The binder covers a patch of YoeB, an endoribonuclease from Lachnospiraceae, made of strands and their flanking loops. Hydrophobic side chains lie near its middle, with charged and polar ones around the rim.

Target sequence: MRNLMWQSDAWQEYLEFQSNKTMLKRINLLLKDVMRNGYDASYGKVELLKGDFTGYASIRIDQKNRIIFEADESMVVVIQCGNHYKDH

Starting nanobody sequence: QVQLQESGGGLVQAGGSLRLSCAASGTIFSSSKMGWYRQAPGKERELVASIVGDVIPKYADSVKGRFTISRDNAKNTVYLQMNSLKPEDTAVYYCAVTNLDFGGDLTSTTYWGQGTQVTVSS

A model of the two together, with the target as the first chain:
Amino acid sequence: MRNLMWQSDAWQEYLEFQSNKTMLKRINLLLKDVMRNGYDASYGKVELLKGDFTGYASIRIDQKNRIIFEADESMVVVIQCGNHYKDH
Amino acid sequence: QVQLQESGGGLVQAGGSLRLSCAASGTIFSSSKMGWYRQAPGKERELVASIVGDVIPKYADSVKGRFTISRDNAKNTVYLQMNSLKPEDTAVYYCAVTNLDFGGDLTSTTYWGQGTQVTVSS
Repeated sequence: MRNLMWQSDAWQEYLEFQSNKTMLKRINLLLKDVMRNGYDASYGKVELLKGDFTGYASIRIDQKNRIIFEADESMVVVIQCGNHYKDH
Repeated sequence: QVQLQESGGGLVQAGGSLRLSCAASGTIFSSSKMGWYRQAPGKERELVASIVGDVIPKYADSVKGRFTISRDNAKNTVYLQMNSLKPEDTAVYYCAVTNLDFGGDLTSTTYWGQGTQVTVSS
């Protein structure tokens, strides 16, 4: 199982889900699968990013929210856990 | 509408140091990718260093241990500290910022600086 590292704003986004038990459970299941399987995670639909974000992947939490991450053999780095459009 | 303002290029002797700066204006998300690319005459533009948010930077193998990228989020500025410069580092260095679009197809928009010349004499 890979280690998990958080970009600081992604961690803050994750913490904001503490009051939404259903979403938090889904996020935690998605993260556990990614930590085990990397880009081969199958619990959600992994979408590989292209262009300047090649090497990163996305999994939808819901219609508005995504986990954006990269993975190697030892680590998962989360750069987003939410939607960054919070000022809407 | 991100605008990039580069500085710090110039002529330096081999073994010397330069520090490049790129100030970005406009809306920059913390998950944006900021980076430095370079292009030598007759060669394709190549990634030198990048940083996404505040996580571990990435470097081209040819510059590892010599160059350090850093980011000051309060100033929306990315830096490239270049030490132990070699003539092969001679190139135009470009700052780039890429915002990730959270829309349906995960598209991104990359903004480029004008480039700054770095020339390393032997």

Numbering runs sequentially along each chain rather than by an antibody scheme, and all mutations are in the binder. Every structure is computed, and every effect comes from comparing predicted interfaces rather than from measurement. Each trial builds on the parent, the best design so far.

What does K to N at position 33 do? It is expected to hurt. In CDR1, K33 hydrogen-bonds to the backbone of target D52 and lies against target F53. The variant has no reliable predicted placement, perhaps because asparagine is too short to do both.

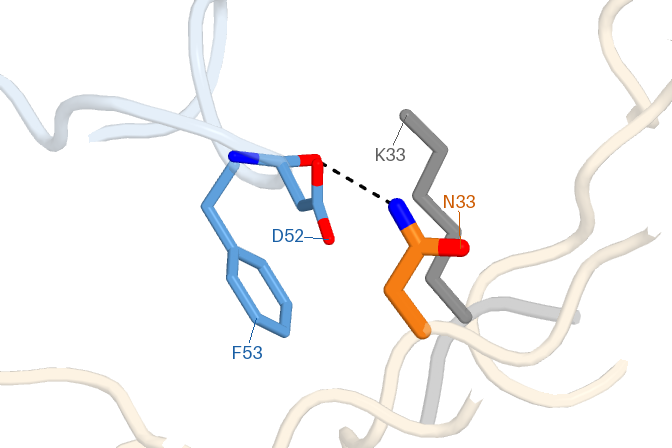
K to N at position 33 near target D52 and F53, with the old side chain gray, the new one orange and target residues blue. Here and below, any dashes link polar atoms that lie close in one sampled model; the description keeps to bonds found in a majority of the models.

How do T to K at position 98 and L to F at position 100 fare? They give a poorer predicted binder. In CDR3, T98 hydrogen-bonds to target D52, while L100 rests on target L49 and F53. Larger residues may crowd this area, but the variant's placement is too uncertain to tell.

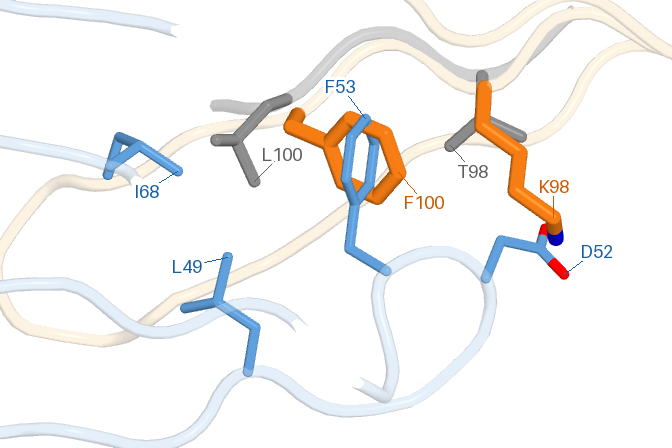
The mutations at 98 and 100, overlaid on the parent's pose, with target L49, D52, F53 and I68.

What about L to P at position 106? Predicted affinity is about unchanged. Proline keeps this CDR3 position against target E47 and L49 but gives up S58 and R66. Binder F102 picks up target R66, possibly compensating.

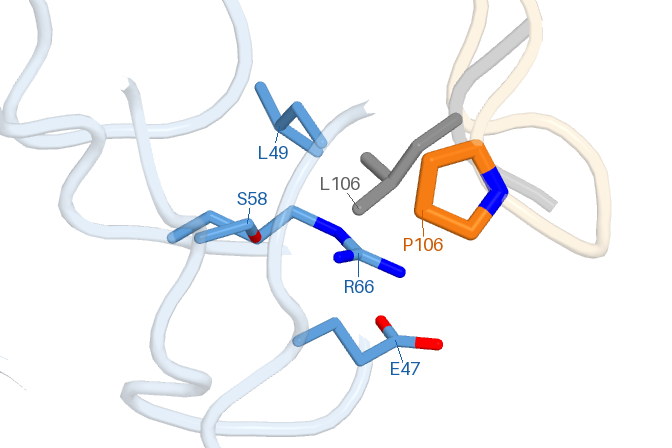
L to P at position 106, with target E47, L49, S58 and R66.

What does L to F at position 100 do alone? It is expected to reduce affinity. Leucine sits against target L49 and F53, whereas the variant cannot be placed with confidence. A rigid ring probably fits this spot poorly.

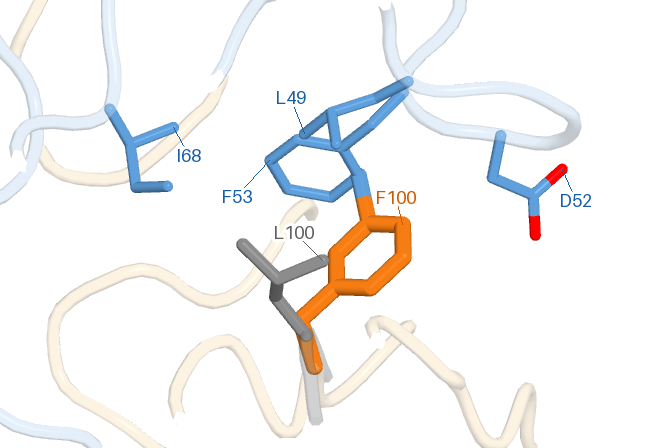
L to F at position 100, with target L49, D52, F53 and I68.

And T to A at position 98 with T to R at position 110? The pair is expected to help. Both CDR3 threonines hydrogen-bond to target D52. Now A98 simply rests against it, R110 forms a salt bridge with it, and binder S108 gains contact with target D52 and F53. Charge pairing is a plausible cause, though neither mutation is tested alone. This design becomes the parent.

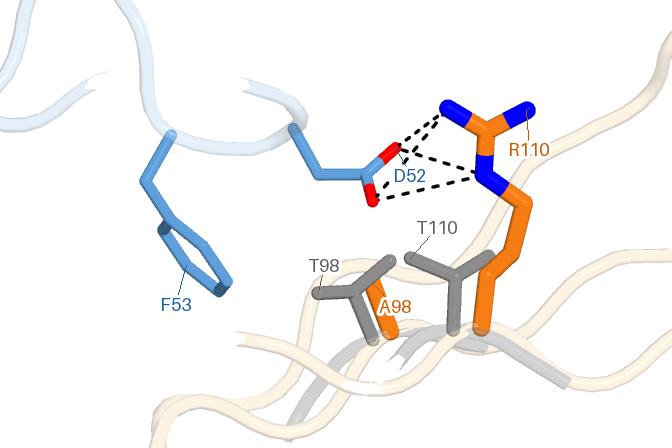
The mutations at 98 and 110, with target D52 and F53.

What follows from F to N at position 29, G to L at 53 and L to F at 100? The result is a poorer predicted binder. N29 loses a faint contact with target D87, and binder L53 only grazes the target. F100 meets target D52, F53 and Y56, but the nanobody sits differently, and its K33 leaves target D52 and F53.

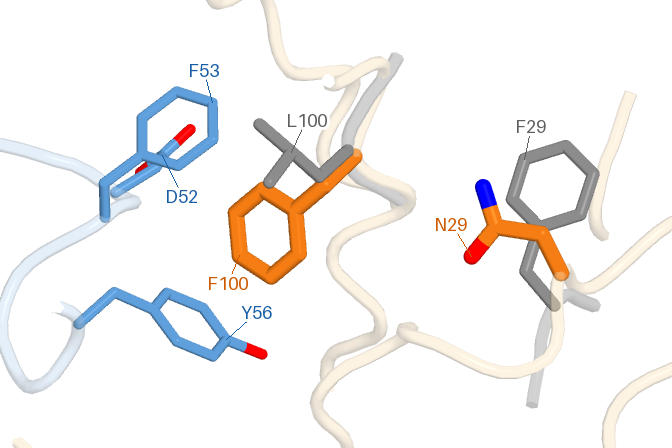
The mutations at 29 and 100, with the parent overlaid on the new pose and target D52, F53 and Y56.

Does D to W at position 101 matter? Predicted binding hardly moves. Both residues merely brush target Y85 from CDR3, so the large ring finds little to cover.

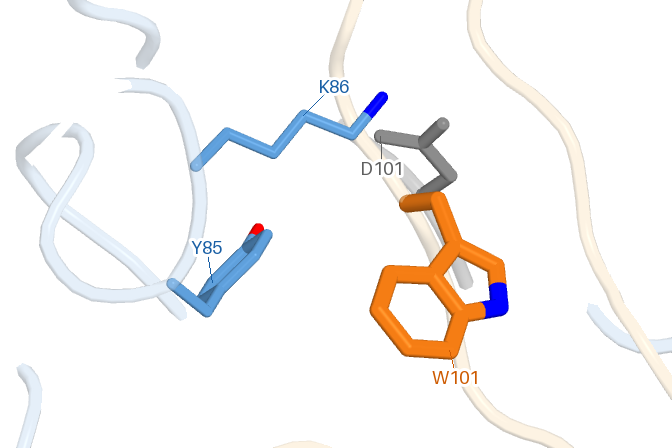
D to W at position 101, with target Y85 and K86.

What about S to A at position 32? No real change is expected. Either small CDR1 residue just skims target F53, suggesting that the hydroxyl contributes little.

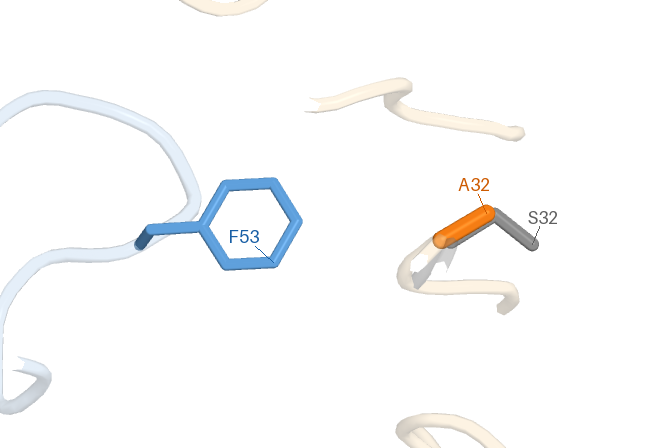
S to A at position 32, with target F53.

How do S to R at position 32 and R to Q at 110 fare? They are expected to hurt greatly. Glutamine lacks the charge for the salt bridge to target D52, and arginine adds bulk beside target F53. Either could be responsible, as the model finds no dependable placement.

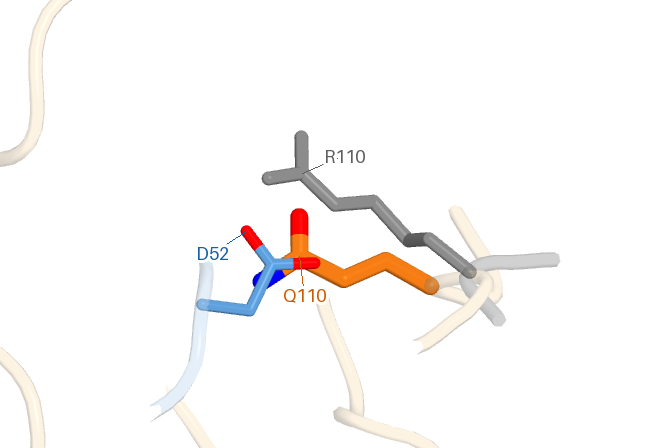
R to Q at position 110, with target D52.

What comes of F to W at position 29, L to M at 100 and F to W at 102? Predicted affinity stays level. W29 reaches target D87 and H88, and flexible M100 keeps leucine's partners. W102 retains target H84 and adds a backbone hydrogen bond to Y85, but loses R66, I68 and Q80. Gains and losses may cancel.

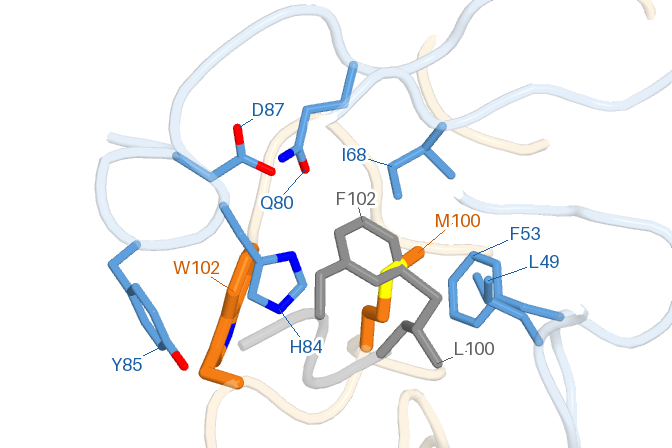
The mutations at 100 and 102, with the parent overlaid on the new pose and target L49, F53, H84 and Y85.

And S to L at position 30, D to P at 54 and N to R at 99? This is a far poorer predicted binder. In the parent, S30 contacts target Q7, D9 and D87, D54 hydrogen-bonds to target S8, and N99 skims target F53. Proline cannot reproduce aspartate's side-chain bonds, but with no trustworthy placement the cause stays open.

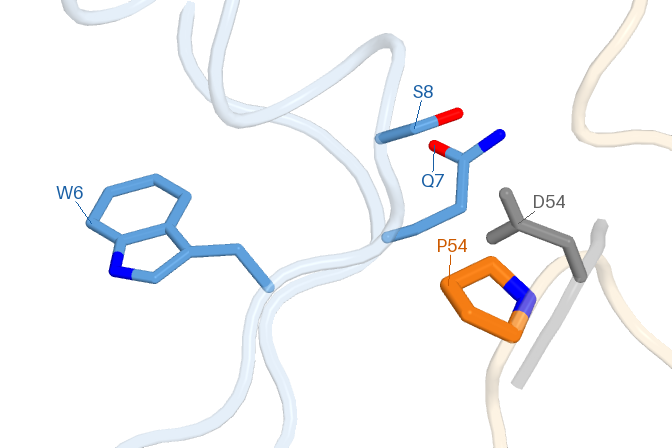
D to P at position 54, overlaid on the parent's pose, with target W6, Q7 and S8.

What does S to T at position 31 do? It is expected to enhance affinity greatly. Serine only brushes target F53, I79 and Q80, whereas threonine settles against I79. Its extra methyl group probably fills a small hydrophobic gap under CDR1. The mutation is carried forward.

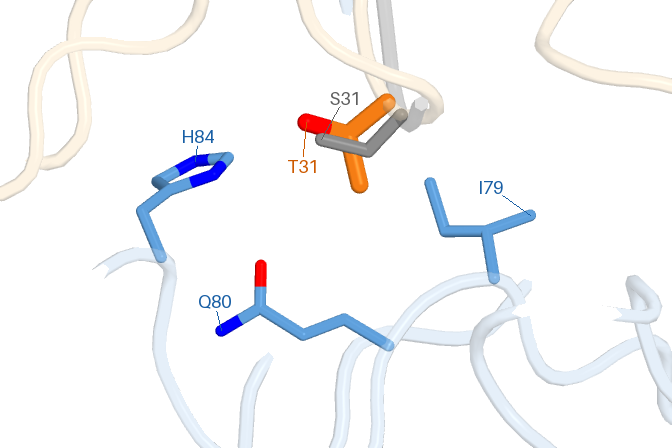
S to T at position 31, with target I79, Q80 and H84.

How about F to Y at position 29, G to T at 104 and L to V at 106? Together they make a better predicted binder. Y29 lies against target H84 and Y85, where phenylalanine only grazed H84. T104 lightly meets target R60 and R66. V106 keeps leucine's contacts and adds a backbone hydrogen bond to target E47. These gains seem to outweigh contacts lost elsewhere and the approach of binder D105 to the like-charged E47. The credit cannot be divided, and all three enter the parent.

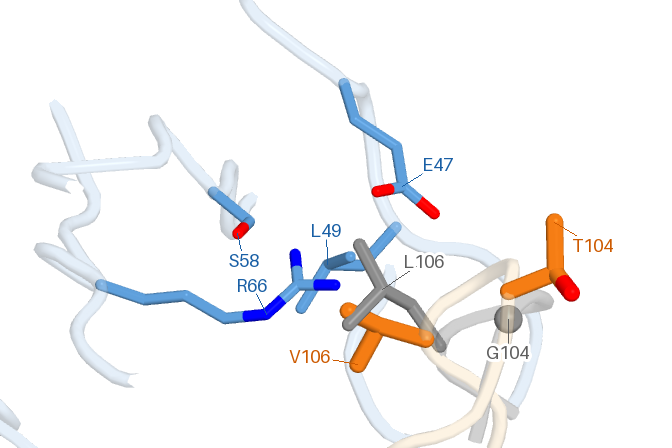
The mutations at 104 and 106, with target E47, L49, S58 and R66.

Does I to P at position 56 matter? It is expected to make little difference. Proline preserves the nonpolar contact between CDR2 and target M5.

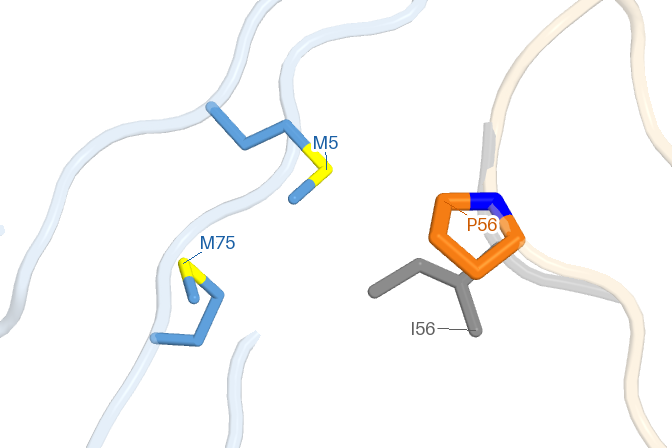
I to P at position 56, with target M5 and M75.

What about S to F at position 108? A drop in affinity is expected. Serine touches target F53, and the ring extends this CDR3 contact to G51 and D52. The contacts do not explain the decline.

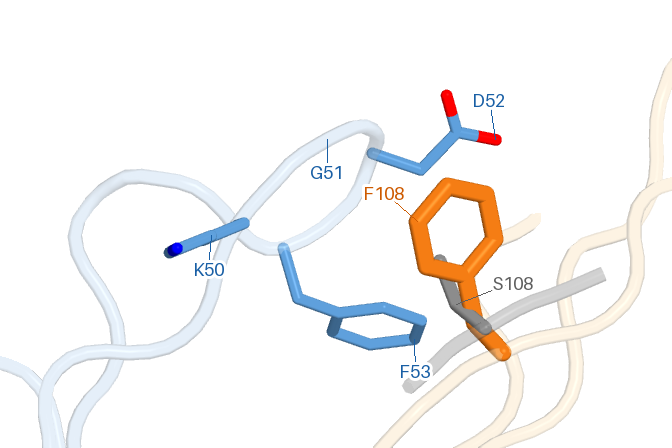
S to F at position 108, with target K50, G51, D52 and F53.

What happens with I to L at position 56 and K to N at 58? Predicted affinity falls sharply. L56 loses target M5, and neutral N58 loses the salt bridge to target E70. This end of CDR2 appears to let go, though each mutation's share is unknown.

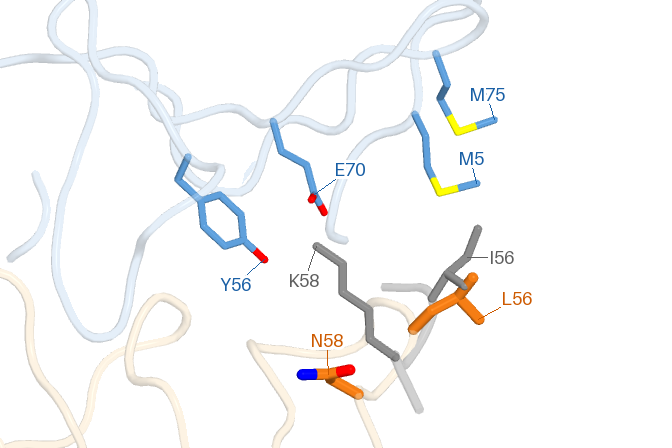
The mutations at 56 and 58, with target M5, Y56, E70 and M75.

And I to V at position 28? The effect is expected to be neutral. Neither residue at this CDR1 position keeps a lasting contact with the target.

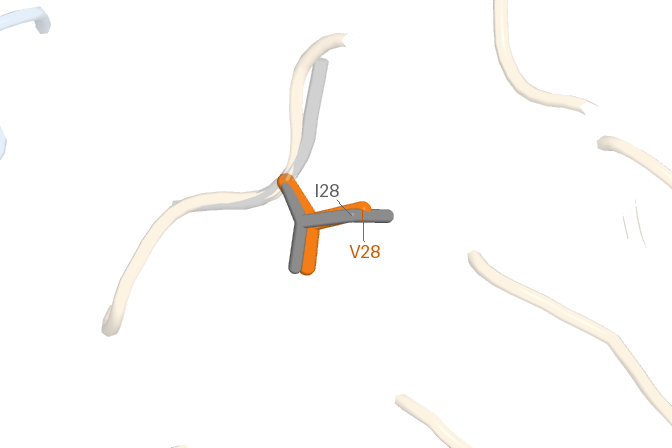
I to V at position 28, with no target residue close enough to draw.

How do T to S at position 31, V to N at 55 and I to L at 56 fare? They are expected to hurt. S31 trades target I79 for a hydrogen bond to Q80, and N55 trades close contact with target Q7 and V77 for a hydrogen bond to Q7. L56 again misses target M5, and binder K58 loses its salt bridge. The new polar bonds apparently do not repay these losses.

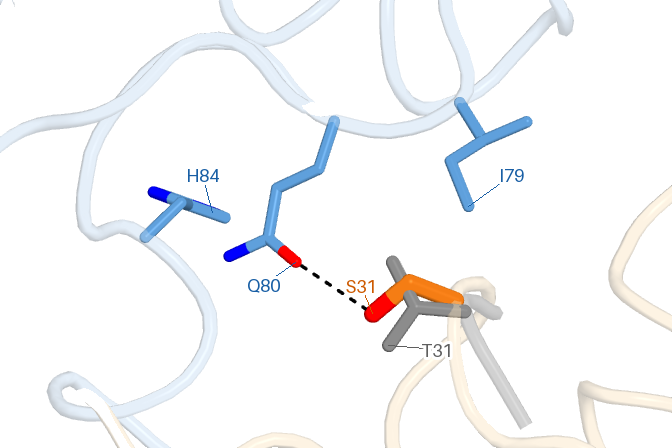
T to S at position 31, with target I79, Q80 and H84.

The best design carries Y29, T31, A98, T104, V106 and R110. It is a far better predicted binder than the start, with a confidently modelled interface.

Final sequence: QVQLQESGGGLVQAGGSLRLSCAASGTIYSTSKMGWYRQAPGKERELVASIVGDVIPKYADSVKGRFTISRDNAKNTVYLQMNSLKPEDTAVYYCAVANLDFGTDVTSTRYWGQGTQVTVSS

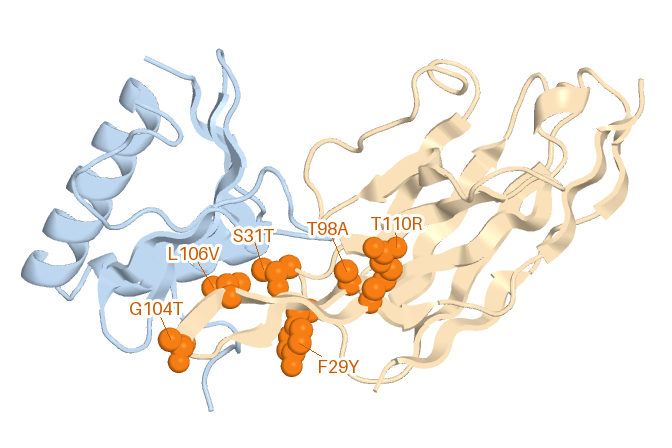
The whole final complex, with the target pale blue, the binder pale orange and side chains that differ from the start as orange spheres.

The predictions favor a binder that covers the hydrophobic middle with modest side chains: threonine at 31 against target I79, and leucine, or perhaps methionine, at 100 against target F53. The target's acidic rim suits long, positive residues, with K33 at the backbone of D52, R110 at its side chain and K58 at E70.

Around these, the favored design keeps binder S30 and D54 hydrogen-bonded to target D9 and S8. It has aromatic residues at 29 and 102 near target H84, and compact nonpolar ones at 55, 56 and 106 against target V77, M5 and L49, respectively. Binder positions 28 and 101 tolerate the changes tried. The predictions argue against phenylalanine at 100 or 108, against shortening K33, and against combinations that break the salt bridges or swap hydrophobic contact for polar bonds.